Changes to a minibinder against NAD(P)H-dependent oxidoreductase subunit E from Acidobacteriota

Target sequence: MGHRAARRGHAPVLGRHGLRRPDRRRVRLRLEEGRTRTRHQDCASRGGQSPVSQSPPAGFQLPAEVIEKVASLRSRYPSEEALLLPALHLAQKAAGGWLSHDVIAAVADLLGLPASKVAGVVSFYDMFHEQPVGRHRVRLCTNLSCQLRGADELAALLRRELGVDAGEVTPDGRCSWVEFECLGSCDTAPMAMIDEDYHENLTPDRLLQTVRRLD

Starting binder: GPMTRKERIEDARLEFQARQYEMYERFMKEIAKNGLSYPEARRQFKAELNREYREFKRELKSQ

Predicted complex (target, then binder):
Amino acid sequence: MGHRAARRGHAPVLGRHGLRRPDRRRVRLRLEEGRTRTRHQDCASRGGQSPVSQSPPAGFQLPAEVIEKVASLRSRYPSEEALLLPALHLAQKAAGGWLSHDVIAAVADLLGLPASKVAGVVSFYDMFHEQPVGRHRVRLCTNLSCQLRGADELAALLRRELGVDAGEVTPDGRCSWVEFECLGSCDTAPMAMIDEDYHENLTPDRLLQTVRRLD
Amino acid sequence: GPMTRKERIEDARLEFQARQYEMYERFMKEIAKNGLSYPEARRQFKAELNREYREFKRELKSQ
């Protein structure tokens, strides 16, 4: 009963590509989570790059004033993590309004935190921009209350007036716009944030007038 | 020397931001502990942050 029959070995046809990967699907590229792109969401893959040993030629260095400002805050807060949002805010301003990987790495180095932790915080907060933005940023609310009060007409207006789609920057760098969900009540709809200011109960005329004044 | 108004506003913003990190940690714990999905946690976080930011902006205008 012991069964020692030799097995017909099939050499695995592994070839180097025996793993079949259409490759591209190393799990991922189904662009949906259901399609499993397994480890491979965008940011995870990107985090695998090793930096060169010397400062990258295009690397970003935090200005001394940012470093000094963060240092002045340290004594008031219990941890380096408490300084993360202030440091990112200051770094974003110094870097021209958005946080590239180099800027994120510089903040992580300043605070002694893992760059992946810093990147996670950046992606969680809407105030941090991971792509270029215009000097003025319009965030148009498109939640249900705003849509019922004409947010789609305001989105069409922005697209026509600025000549770019949501998420894009005008060629002269003046403006960019995105859609977002606000916490406004029905009383404030439709609304947008323009830079750091709330603009509520917008009409097409008021939005157009405001956008045309932005330098 | 005394800070300019612009400098006082910036300092207030930095202090507001420093106090907000605890909110991030709370939401990340909710994802890990209670099964709250990342998209839902992010939506609830944005809602809470927006309410606090509106109040912060209102306070700045009253000064």
């Amino acid at each position: 009963m012991g069964h020692r029959a030799a097995r017909r070995g099939h050499a695995p046809v592994l070839g180097r590509h025996g793993l079949r990967r259409p490759d591209r699907r190393r799990v991922r590229l189904r662009l949906e989570e259901g399609r499993t792109r397994t480890r491979h969401q965008d940011c995870a893959s990107r985090g695998g790059q090793s930096p060169v040993s010397q400062s990258p030629p295009a690397g970003f260095q935090l200005p001394a004033e940012v470093i000094e400002k963060v240092a002045s805050l340290r004594s008031r807060y219990p941890s380096e993590e408490a300084l993360l949002l202030p440091a990112l805010h200051l770094a974003q301003k110094a870097a021209g309004g958005w946080l590239s990987h180099d800027v994120i790495a510089a903040v992580a180095d300043l605070l002694g935190l893992p760059a992946s932790k810093v990147a996670g915080v950046v992606s969680f907060y809407d105030m941090f921009h991971e792509q270029p933005v215009g000097r003025h940023r319009v965030r148009l609310c498109t939640n249900l209350s705003c849509q019922l009060r004409g947010a789609d007409e305001l989105a069409a207006l922005l697209r026509r007036e600025l000549g770019v789609d949501a998420g894009e920057v005008t060629p002269d760098g003046r403006c960019s716009w995105v859609e977002f969900e606000c916490l406004g009540s029905c009383d404030t709809a439709p609304m947008a944030m323009i830079d750091e200011d709330y603009h509520e109960n917008l009409t097409p005329d008021r939005l157009l007038q405001t956008v045309r004044r932005l330098d | 020397g005394p800070m300019t108004r612009k400098e006082r506003i910036e300092d207030a913003r930095l202090e507001f931001q420093a106090r907000q990190y605890e909110m991030y940690e709370r939401f990340m714990k909710e994802i890990a502990k209670n099964g709250l999905s990342y998209p839902e946690a992010r939506r609830q976080f944005k809602a809470e942050l927006n309410r606090e930011y509106r109040e912060f902006k209102r306070e700045l205008k009253s000064q």

Every structure and every effect on binding here was a computed prediction, not a measurement.

Step 1 was Q17->V/R43->H/R54->L. My read of the prediction was a large loss in affinity. On the binder's first helix, V17 still touched target L85 and P86 but lacked glutamine's hydrogen bond to H89. On the second, L54 lost the salt bridge to target E200, while H43 gained contact with L183. The missing polar bonds may have outweighed that gain.

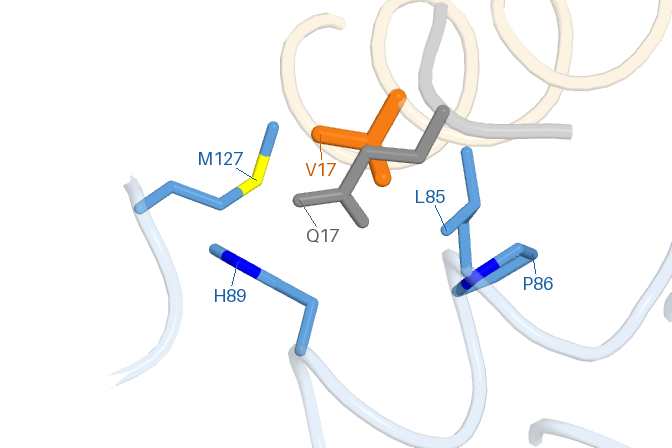
Q17->V beside target L85, P86, H89 and M127, with the old side chain gray, the new orange and the target blue. Only one of the repeated predictions is pictured each time, with dashes for its possible hydrogen bonds; only those that persist from model to model count as bonds in the text.

When step 2 introduced E10->I/Y24->F/Y53->L into the incumbent, still the starting design, predicted binding was greatly weakened. Binder E10 had bonded to target H89 and K93, which isoleucine cannot do; Y24 had rested against target V121, F124 and Y125, and Y53 against Y198. The variant could not be placed reliably, leaving its contacts unknown.

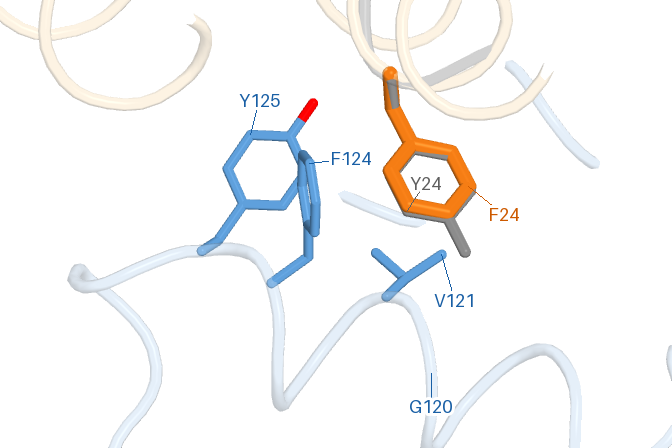
Y24->F overlaid on the earlier pose, near target G120, V121, F124 and Y125.

Step 3, E10->Y/E15->K, was predicted to leave the binder far less able to bind. Its position on the target was uncertain. Removing acids and adding a lysine plausibly suited the target's basic K69, R76 and K93 poorly.

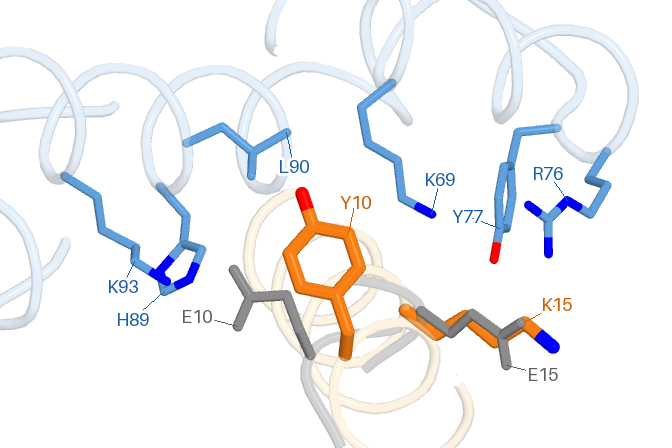
E10->Y/E15->K overlaid on the earlier pose, near target K69, R76, Y77, H89 and K93.

Against the incumbent, step 4's A18->R/F45->W lost on predicted affinity. Binder R18 hydrogen-bonded to the backbone of target R76 but brought like charges together, and W45 kept target F124 while losing Y125. The binder shifted, breaking E10's bonds and moving D11's salt bridge from target K69 to R76.

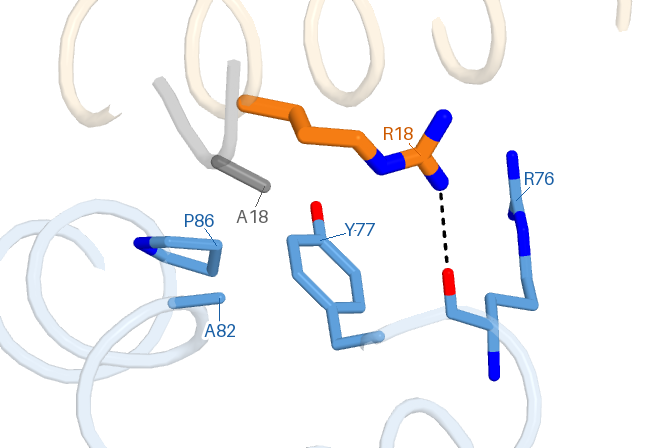
A18->R beside target R76, Y77, A82 and P86.

Step 5, E10->S/Y24->F/R54->W, read as a probable large loss in affinity. No dependable binding arrangement emerged. Serine and tryptophan could not replace the salt bridges to target K93 and E200, a possible cause.

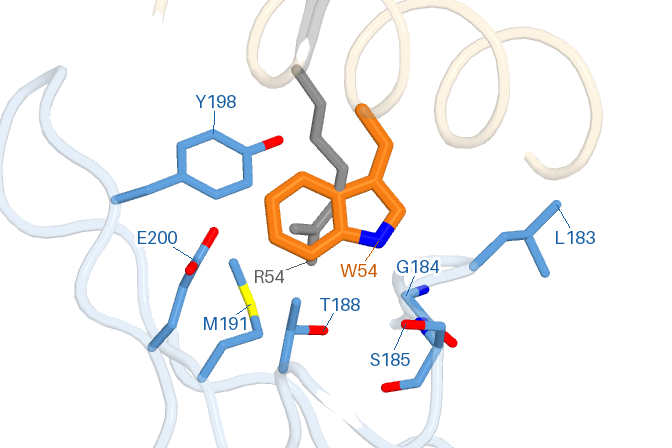
R54->W near target L183, Y198 and E200.

With Y21->L/F27->K in step 6, modelled binding fell sharply. Binder L21 touched target E81 as the tyrosine had, and K27 and M28 newly reached target F124. However, binder E10's hydrogen bond and L14's packing with target H89 disappeared, suggesting a looser hold there.

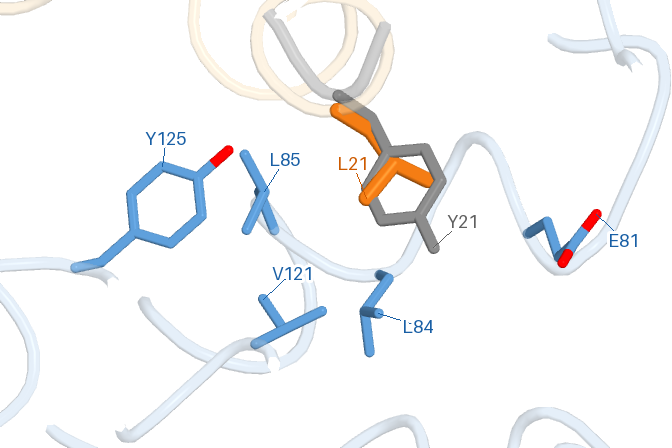
Y21->L near target E81, L84 and L85, with the old binder overlaid on the new pose.

Step 7's Q20->R/Y21->R variant was expected to be much less able to bind. Binder Q20 had made a backbone hydrogen bond with target Y125, and Y21 had lain against E81. The variant's placement was unresolved, though adjacent arginines may have fitted badly near the target's nonpolar L85 and P86.

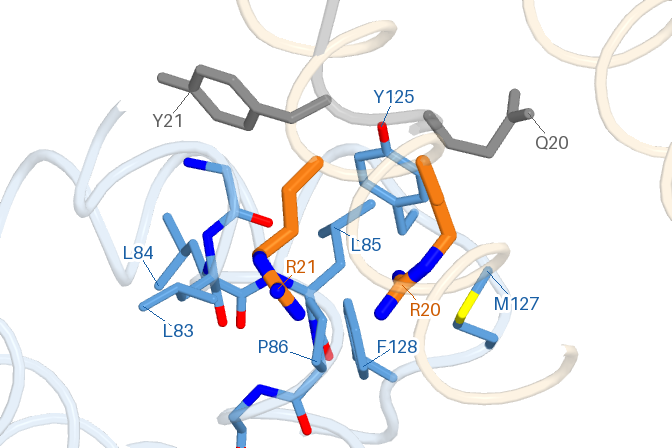
Q20->R/Y21->R overlaid on the earlier pose, near target L85, P86, Y125 and M127.

In step 8, D11->N/F45->Y/A47->L trailed the incumbent on computed affinity. Binder N11 reduced the salt bridge with target K69 to a hydrogen bond. Y45 kept its ring contacts and bonded to the backbone of target D126, while L47, like alanine, only grazed L183. The lost charge seemed the likeliest cost.

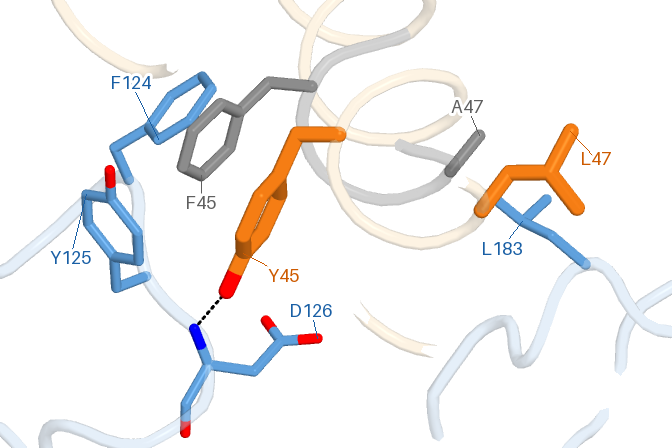
F45->Y/A47->L beside target F124, Y125, D126 and L183.

I read step 9, L36->M/L49->F, as a probable gain in affinity. Binder loop position 36 had no lasting target contact either way. On the second helix, F49 kept leucine's contact with target Y125 and extended to M127, and a shift brought binder M28 against target F124. The larger ring probably covered this nonpolar patch better. This became the incumbent.

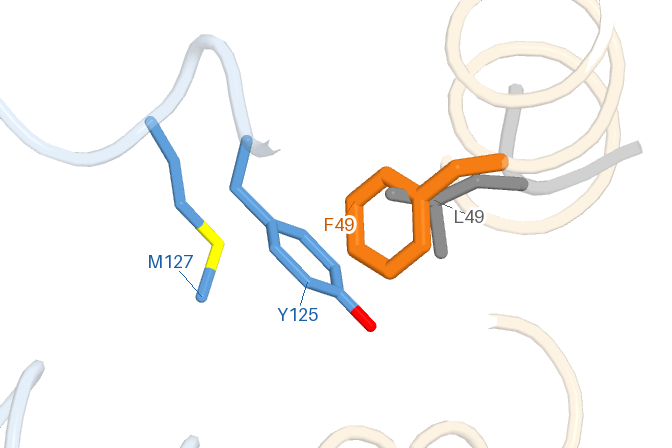
L49->F beside target Y125 and M127.

Introducing Q17->F/F45->Y in step 10 improved predicted binding. Binder F17 met the same target residues as glutamine, L85, P86, H89 and M127, with a ring plausibly better suited to that largely hydrophobic surface. Y45 again bonded to the backbone of target D126. As the binder shifted, Y24 and R42 gained backbone hydrogen bonds with target Y125 and F124, though F49 left M127. Both changes were carried forward.

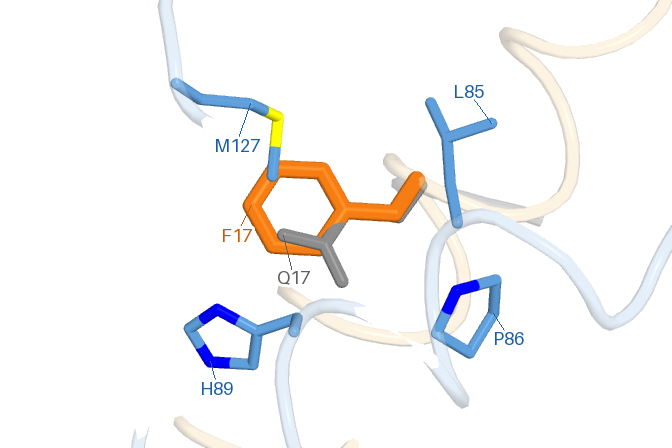
Q17->F beside target L85, P86, H89 and M127.

Step 11, E10->R/Y21->F/Y53->W, was predicted to leave the binder far less able to bind. Binder R10 gave up the salt bridge to target K93 and sat near K69, where repulsion was likely. F21 lost target L84, and the shifted binder lost contacts with H89 and Y125. W53's new hold on target E196 apparently could not compensate.

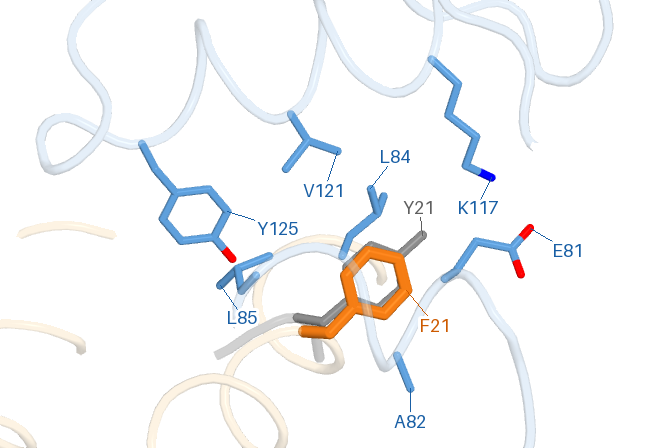
Y21->F near target E81, A82, L84 and L85.

Step 12's L14->F/Y21->H lost heavily to the incumbent on modelled affinity. Binder L14 had nestled among target K69, P86, H89 and L90; F14 left the latter pair for L73 and Y77. H21 exchanged target E81 and L84 for A82, and binder D11 lost its bridge to K69. The bulkier F14 may have displaced the helix.

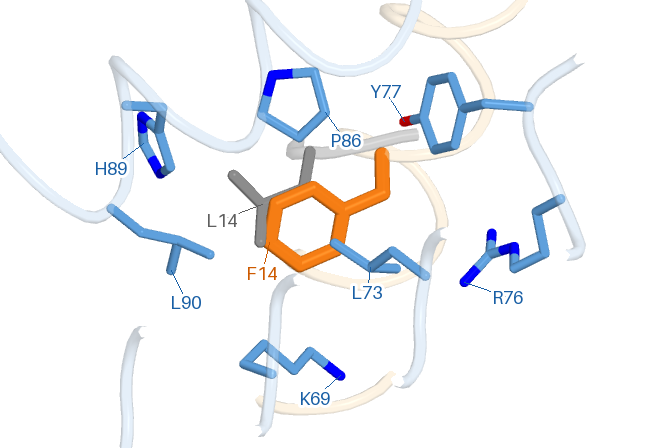
L14->F among target K69, L73, Y77, P86, H89 and L90.

My read on step 13, Y24->W/N50->I/Y53->K, was a probable loss in affinity. Binder W24 preserved tyrosine's contacts, but I50 lost hydrogen bonds to target L183 and Y198. K53 abandoned Y198 and approached the like-charged target R139. The second helix therefore seemed the likelier source of the loss.

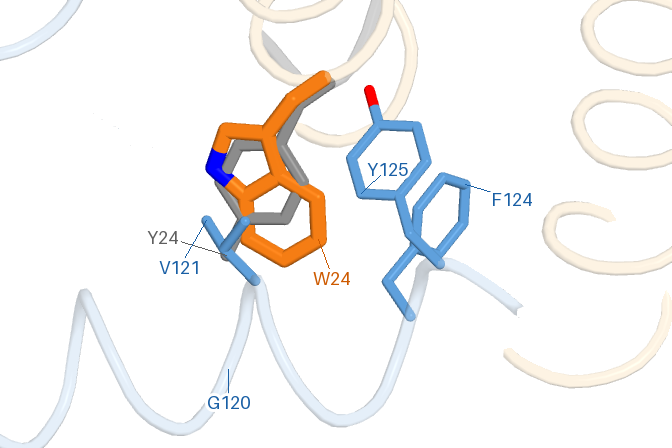
Y24->W near target G120, V121, F124 and Y125, with the old binder overlaid on the new pose.

When step 14 brought in L14->I/Y38->W, computed binding weakened. Binder I14 kept target P86 and gained L73 but lost K69, H89 and L90, while W38 added target S123 alongside F124. Together with step 12, this suggested that leucine's shape mattered beyond its hydrophobicity.

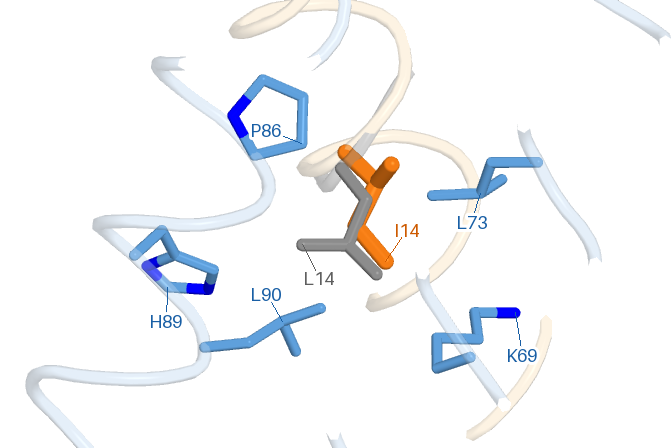
L14->I among target K69, L73, P86, H89 and L90.

Step 15, P2->K/P39->A/Y45->F, was expected to leave the binder less able to bind. Binder positions 2 and 39 had no persistent target contact before or after. F45 retained target F124 and Y125 but lost the bond to D126's backbone, and binder Y24 lost its bond with Y125. The hydroxyl probably helped in this setting, although the proline changes could also have mattered.

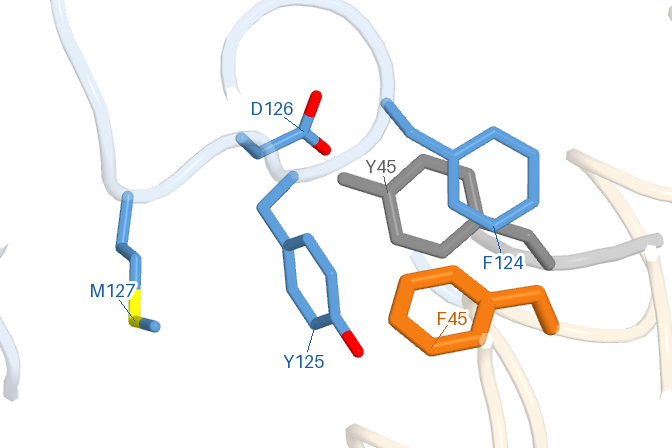
Y45->F beside target F124, Y125, D126 and M127.

Against the incumbent, step 16's Y24->Q/I31->A/A47->R won on predicted affinity. Binder Q24 traded broad aromatic contact for a hydrogen bond to target Y125, and A31 brushed target L14. R47 kept contact with target L183 and added a bond to its backbone. The binder sat in a different pose, so no single contact explained the gain. This became the incumbent.

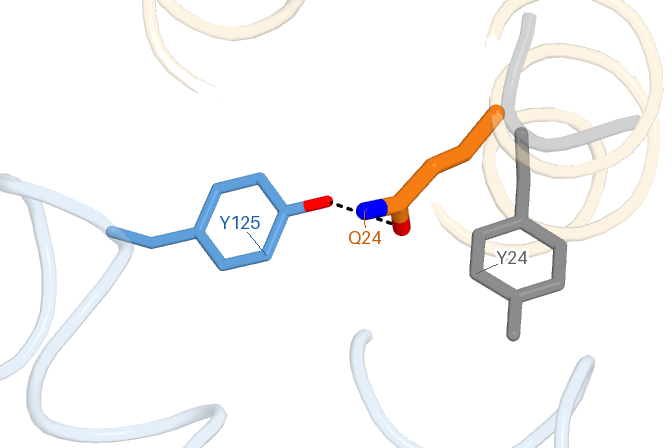
Y24->Q beside target Y125, with the old binder overlaid on the new pose.

Step 17, F17->Y/F49->V, read as a probable large loss in affinity. Binder Y17 kept phenylalanine's partners, but the small V49 no longer reached target Y125 or M127, and the pose changed. Uncovering that patch seemed the likelier cause, though the added hydroxyl may have contributed.

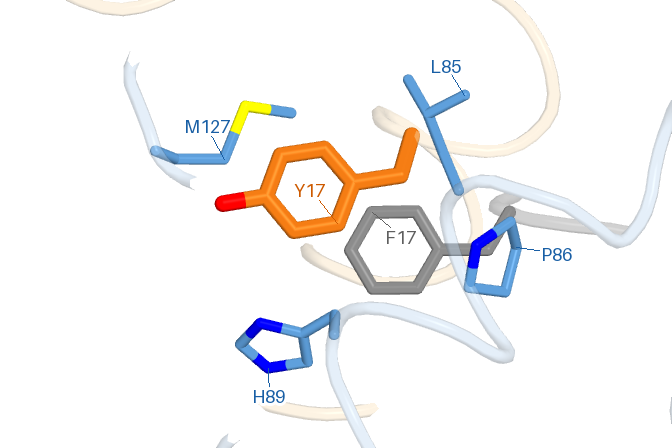
F17->Y beside target L85, P86, H89 and M127.

The best design overall came from step 16. It carried Q17->F/Y24->Q/I31->A/L36->M/F45->Y/A47->R/L49->F, had a confidently modelled interface, and was predicted to bind far better than the start.

Final binder: GPMTRKERIEDARLEFFARQYEMQERFMKEAAKNGMSYPEARRQYKREFNREYREFKRELKSQ

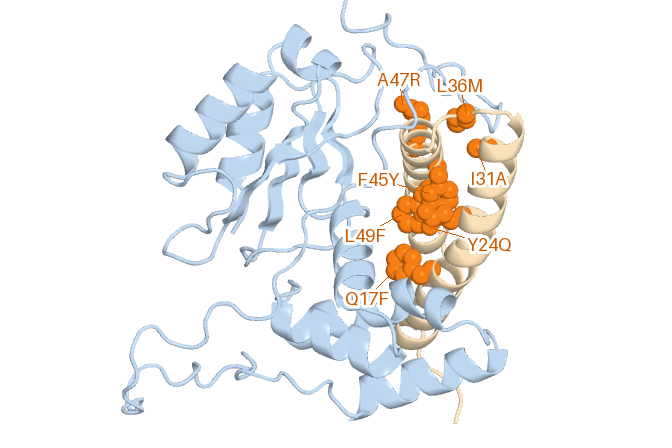
The final complex, with the target pale blue, the binder pale orange and side chains differing from the start as orange spheres.

Because changes always came in groups, individual preferences remained inferences. On the binder's first helix, the predictions favored acids at 10 and 11 facing target K93 and K69, leucine at 14 against P86, H89 and L90, and phenylalanine at 17 over L85, P86 and M127. They also favored tyrosine at 21 beside target E81, and accommodated glutamine at 24, bonded to Y125.

On the second helix, they favored aromatic Y45 and F49 over target F124, Y125 and M127. Polar partners lay alongside: binder K46 and N50 for target D126, R47 for the L183 backbone, and R54, K57 and K61 for the acidic E200, E196 and D197.

The predictions argued against removing the salt bridges at binder 10, 11 or 54, reshaping L14, replacing Y21, shrinking F49, or putting positive charge at 10, 18 or 53, near the target's own basic residues.